Student: The binder covers a mostly helical surface of a bacterial FprA family A-type flavoprotein, where alanines, a methionine and a phenylalanine lie among charged side chains.

The target is: MRKVAIVYTTQTGETEKMAESIADGVRAAGGEATLMKMEDVKDPAILNDFDAIALGSPTQEAKEIPAAAEFMERLAASGVTGKYCNAFGSYGWSGEAPYHLALKAERECGMKMIGEPLKAQQGIRDTDLDVCRAFGMKMVFGE

The 70-residue minibinder starts as: MSPTAEELGEVLQRLFEEDERSNPSDERVKEIMNRELAKVGIDNPDYIAEIIELFMRQLARRRRERRARR

Predicted structure:
Amino acid sequence: MRKVAIVYTTQTGETEKMAESIADGVRAAGGEATLMKMEDVKDPAILNDFDAIALGSPTQEAKEIPAAAEFMERLAASGVTGKYCNAFGSYGWSGEAPYHLALKAERECGMKMIGEPLKAQQGIRDTDLDVCRAFGMKMVFGE
Amino acid sequence: MSPTAEELGEVLQRLFEEDERSNPSDERVKEIMNRELAKVGIDNPDYIAEIIELFMRQLARRRRERRARR
Repeated sequence: MRKVAIVYTTQTGETEKMAESIADGVRAAGGEATLMKMEDVKDPAILNDFDAIALGSPTQEAKEIPAAAEFMERLAASGVTGKYCNAFGSYGWSGEAPYHLALKAERECGMKMIGEPLKAQQGIRDTDLDVCRAFGMKMVFGE
Repeated sequence: MSPTAEELGEVLQRLFEEDERSNPSDERVKEIMNRELAKVGIDNPDYIAEIIELFMRQLARRRRERRARR
């Protein structure tokens, strides 16, 4: 059974809705999903207990919000490495945060990236949540 | 976990078990999936197609792993 940590930050609740649907997809695929706020993960070493990590941040001003940037710095400094990984988040304009998180996870943390990062425009629709569930299934099935 | 996600999980688990038992053709698995996903209320065709694609890739991997363990 693949253990998936879904570690995210949110401002308007939209990235949180995405995270919850990703968790549903993980569980439907037979994985175990644990949702955590980036702000609450002070010691990223707890992530060594997981097989895969989904990283979530909304986009503001063409980048992840400060809580996500700060978390990624803690993750890079922690020595946690080699996990299957992907990134997601909501956006108003352009949605750079998940791509930036994915790049940092690969280059600075040594994560094994699976699939494409996921962005969804504000005003999250039911079809966006379906895509999130599929993203969660990929976190379990992907290599 | 939502009730639909639980039902989807049960469909996928049954199909993994059926594959281990009788090794059905890919066509047969896809036929069962289309029918069973509709029964649990999944009616978005793009989502259905993606579930099937992901499941078939996982099934292929499990079949390879079983053969490698012989």

Tutor: Every structure and binding outcome we discuss is a computational estimate, with no measurement behind it.

Student: The first step changes the binder by A5V and N44H. Ala5 in helix 1 rests on target Asp24, and loop residue Asn44 hydrogen-bonds to target Asp130. Does the target get a stronger partner?

Tutor: No, a far weaker one is predicted, with no reliable placement. Crowding or a lost hydrogen bond could be responsible, but the two substitutions can't be separated.

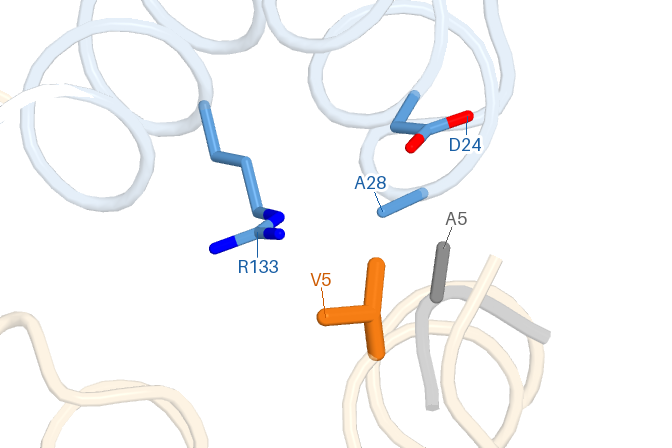
A5V, with the old side chain gray, the new one orange, and target Asp24, Ala28 and Arg133 blue. The close-ups each come from a single predicted structure, whose polar contacts are dashed; a bond that most other predictions lack is treated as absent in the text.

Student: Loop residue Ser2 only grazes target Asp24. Is S2D beneficial, detrimental or neutral?

Tutor: Highly detrimental, as modelled. Asp2 forms a salt bridge with target Arg133 but sits near the target's Asp24, so repulsion may offset the gain.

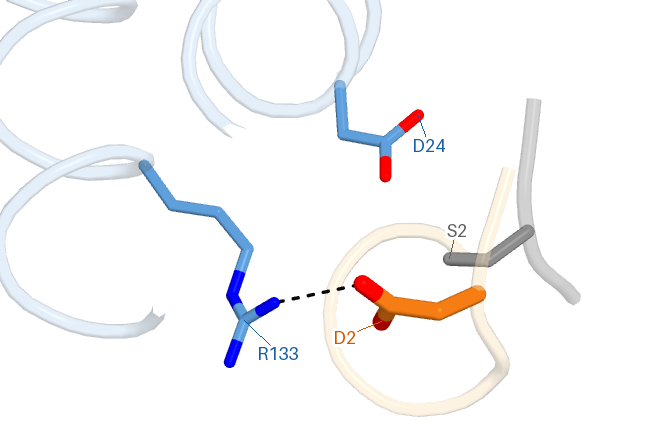
S2D beside target Asp24 and Arg133.

Student: Arg21 in helix 1 makes no lasting contact with the target. Does R21E tighten or loosen binding?

Tutor: It loosens predicted binding greatly. Glu21 also stays clear, while binder Tyr47 gains a hydrogen bond to target Arg133 and binder Arg61 stops packing against target Glu143. These contacts don't readily explain so large a drop.

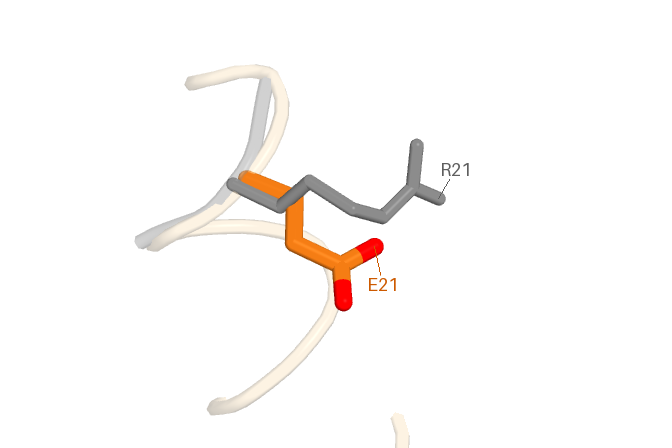
R21E, with no target residue near enough to draw.

Student: Leu12 in helix 1 brushes target Ala28, Ala29 and Met137, and Gln58 in helix 3 lies against target Phe141. What do L12E and Q58M do together?

Tutor: Computed binding becomes much weaker, and no dependable arrangement emerges. A charge facing nonpolar residues is a plausible cause, though Met58 may contribute.

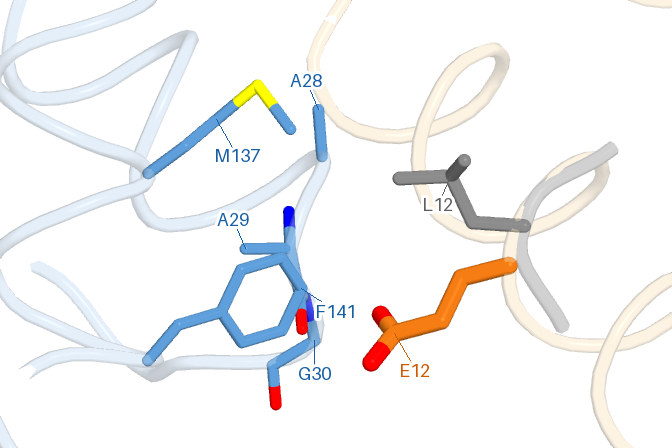
L12E overlaid on the earlier pose, near target Ala28, Ala29, Met137 and Phe141.

Student: Leu8 in helix 1 touches target Ala28, while Arg61 in helix 3 leans on target Glu143 and forms a salt bridge with it. Do L8M and R61Y make the binder less sticky?

Tutor: Yes, far less sticky in the prediction, and its position is uncertain. Tyrosine can't keep the salt bridge and methionine may fit less snugly, so either could matter.

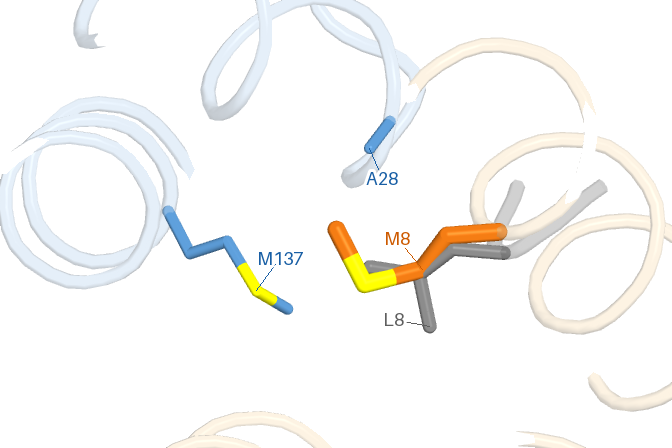
L8M near target Ala28 and Met137.

Student: Leu54 in helix 3 nestles against target Met137 and Lys138. Is binding preserved, improved or reduced after L54Y?

Tutor: Sharply reduced, by the prediction, with no convincing complex. The ring is probably too bulky for this central spot.

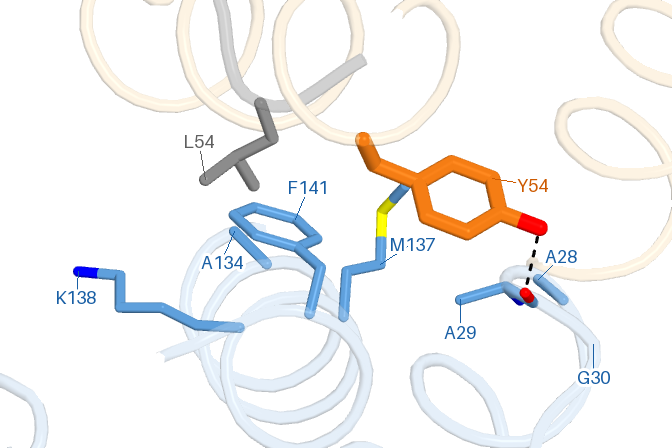
L54Y among target residues including Ala134, Met137, Lys138 and Phe141.

Student: Back to binder Leu12 and its light contact with target Ala28, Ala29 and Met137. Does L12D alone make a stronger partner than the incumbent, still our starting design?

Tutor: No, a much weaker one is expected, without a settled pose. Both acids tried here accompany large losses, suggesting that this nonpolar patch can't repay the cost of stripping water from a carboxylate.

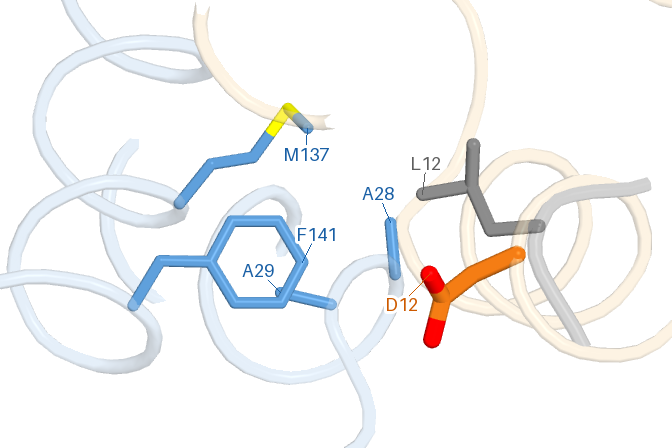
L12D overlaid on the earlier pose, near target Ala28, Ala29, Met137 and Phe141.

Student: Tyr47 in helix 3 lies across target Asp130 and Arg133. Which label suits Y47F?

Tutor: Strongly detrimental, as computed. Phe47 keeps both contacts and adds target Ala134, while binder Arg61 loses its packing with target Glu143. The hydroxyl may suit these charged neighbours, but the contacts leave the size of the loss unexplained.

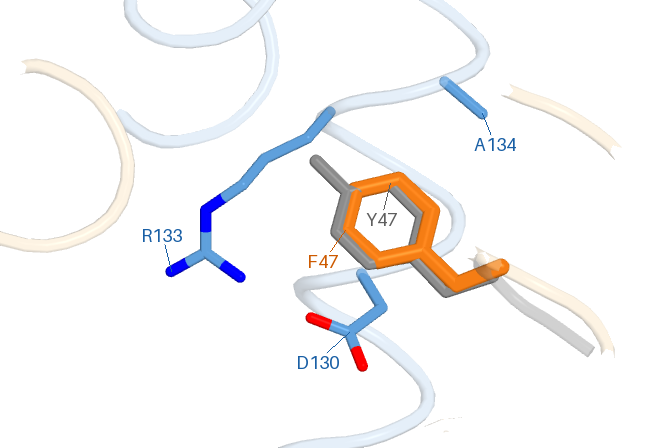
Y47F against target Asp130, Arg133 and Ala134.

Student: N44Y and Y47P replace both the hydrogen bond to target Asp130 and the ring lying on it. Tighter or looser?

Tutor: Far looser, by the look of the model, which can't place the binder reliably. Proline might distort helix 3, but neither substitution is tested alone.

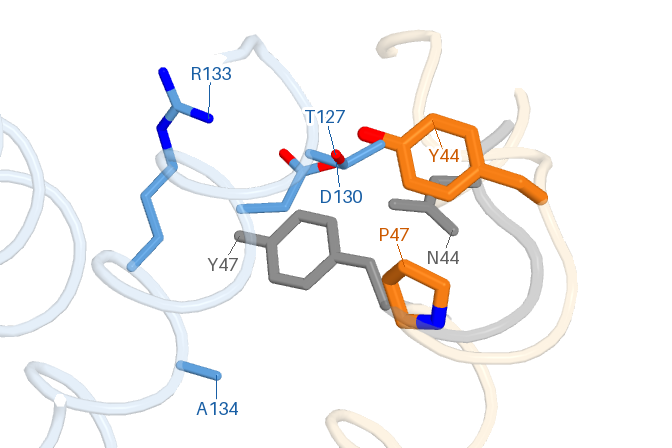
Y47P and N44Y overlaid on the earlier pose, near target Thr127, Asp130, Arg133 and Ala134.

Student: What follows from Y47K, which swaps that same ring on target Asp130 and Arg133 for a lysine?

Tutor: Predicted binding becomes far weaker, with no trustworthy pose. Lysine lacks the flat packing surface and may be repelled by target Arg133.

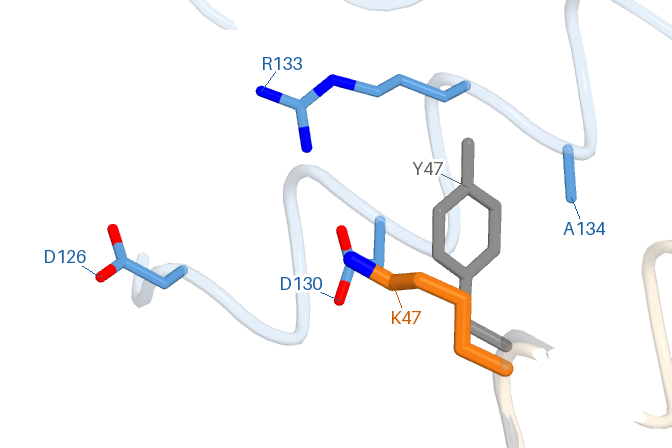
Y47K overlaid on the earlier pose, near target Asp126, Asp130, Arg133 and Ala134.

Student: L54T shortens the side chain that meets target Met137 and Lys138. Is the binder less sticky?

Tutor: Yes, much less, as modelled, and its placement is doubtful. Threonine probably leaves a gap where tyrosine crowds, so leucine's size and nonpolar character both seem to count.

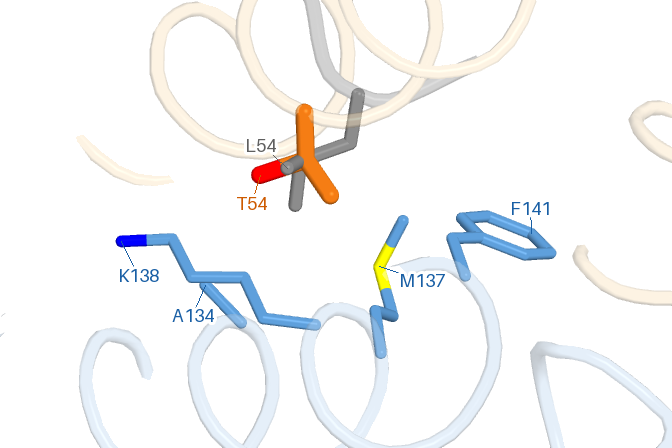
L54T near target Ala134, Met137, Lys138 and Phe141.

Student: Binder Gln58 rests on target Phe141. Does Q58F preserve, improve or reduce binding?

Tutor: It greatly reduces expected binding, leaving no clear docking arrangement. Two aromatic rings need suitable geometry to pair, which this position may not offer.

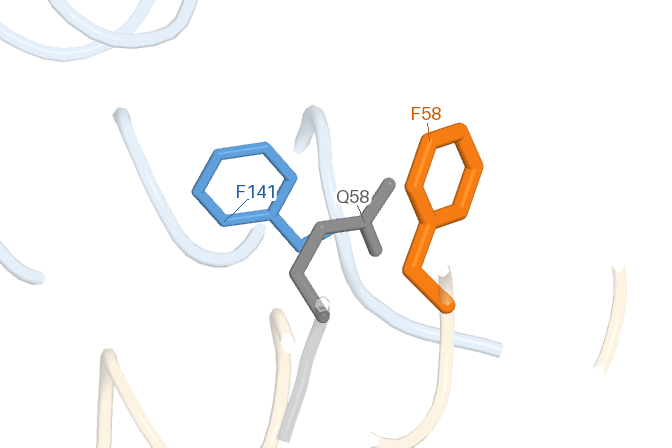
Q58F beside target Phe141.

Student: Glu50 in helix 3 touches target Ala134 and forms a salt bridge with target Lys138. Does E50F give a stronger partner?

Tutor: No, a far weaker one in the prediction. Phe50 reaches both residues, but packing apparently can't replace the charge pair.

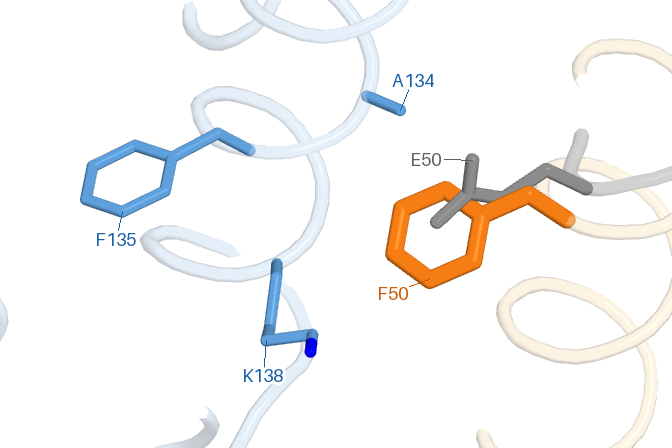
E50F near target Ala134, Phe135 and Lys138.

Student: How would you label Y47D, an acid in place of the ring on target Asp130 and Arg133?

Tutor: Detrimental in the model, though less so than the other substitutions there. The binder shifts, and Asp47 touches target Ala134 and forms a salt bridge with target Lys138. Binder Leu8, Gly9 and Leu12 gain contacts, while its Ala5, Asn44 and Glu50 each lose one. The new arrangement may partly compensate for the missing ring.

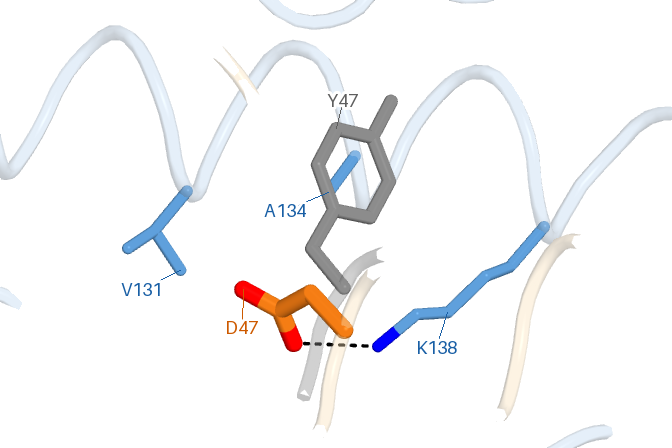
Y47D with the old binder overlaid on the new pose, near target Val131, Ala134 and Lys138.

Student: This step pairs S2D with Q58K. Binder Ser2 skims target Asp24, and binder Gln58 lies on target Phe141. Is binding tightened or loosened?

Tutor: Tightened, according to the prediction, so both substitutions enter the incumbent. Asp2 still only skims target Asp24, and Lys58 lies on target Phe141. Since S2D alone fares badly, Lys58 seems to make the difference in this background. Its charge might favor the ring or the target's nearby acidic end, though the contacts show nothing new.

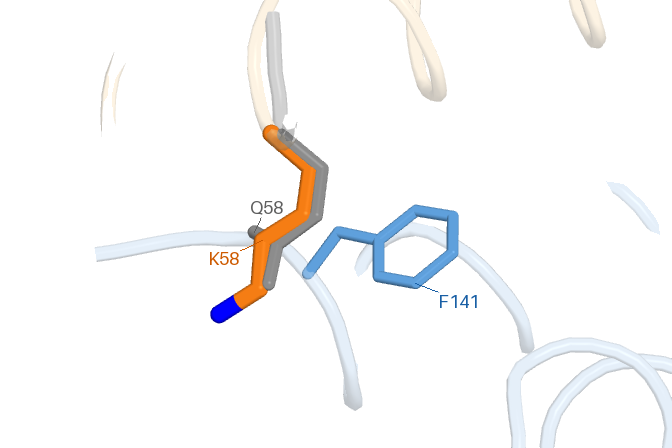
Q58K beside target Phe141.

Student: On that incumbent, what consequence does A5S have, given that Ala5 sits against target Asp24?

Tutor: Computed binding becomes stronger, and Ser5 is kept. It lightly touches target Asp24, Ala28 and Arg133, while binder Asp2 gains a salt bridge to that arginine. A small polar residue may suit this charged edge. The bridge alone is an unlikely explanation, as it also forms with S2D by itself.

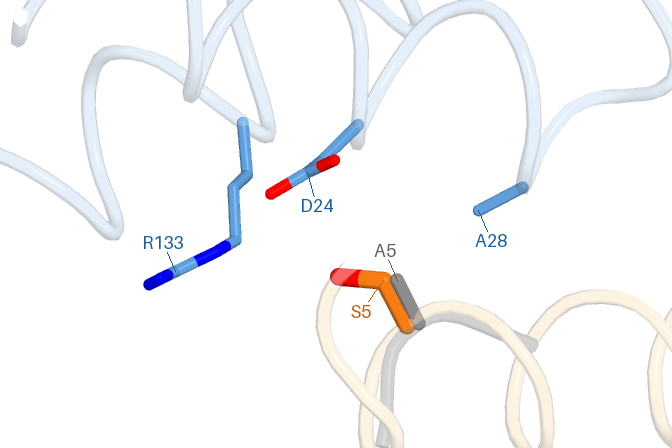
A5S near target Asp24, Ala28 and Arg133.

Student: Which design is best overall?

Tutor: The one carrying S2D, A5S and Q58K, predicted to bind far better than the start, with a confidently modelled interface.

Its sequence is: MDPTSEELGEVLQRLFEEDERSNPSDERVKEIMNRELAKVGIDNPDYIAEIIELFMRKLARRRRERRARR

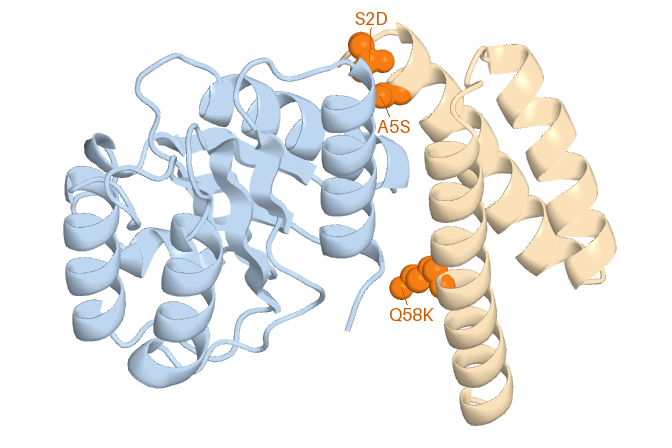
The whole final complex, with the target pale blue, the binder pale orange, and the side chains changed by S2D, A5S and Q58K as orange spheres.

Student: So what does this target want from a binder?

Tutor: The predictions favor a nonpolar centre, with binder Leu8 on target Ala28, Phe16 on target Phe141, Ile51 on target Met137, Leu54 against target Lys138, and Leu12 kept nonpolar. The case for Phe16 and Ile51 rests on contacts alone.

Around it, they favor matched polar groups: binder Asn44 hydrogen-bonding to target Asp130, Tyr47 spanning target Asp130, Arg133 and Ala134, Glu50 pairing with target Lys138, Lys58 on target Phe141, and Arg61 reaching that residue's backbone and target Glu143. Near the binder's N-terminus they favor a small, polar Ser5, with Asp2 faring well only alongside Lys58.

They disfavor acids at binder position 12, tyrosine or threonine at 54, phenylalanine at 50 or 58, and every replacement tried for Tyr47, even one that removes only its hydroxyl.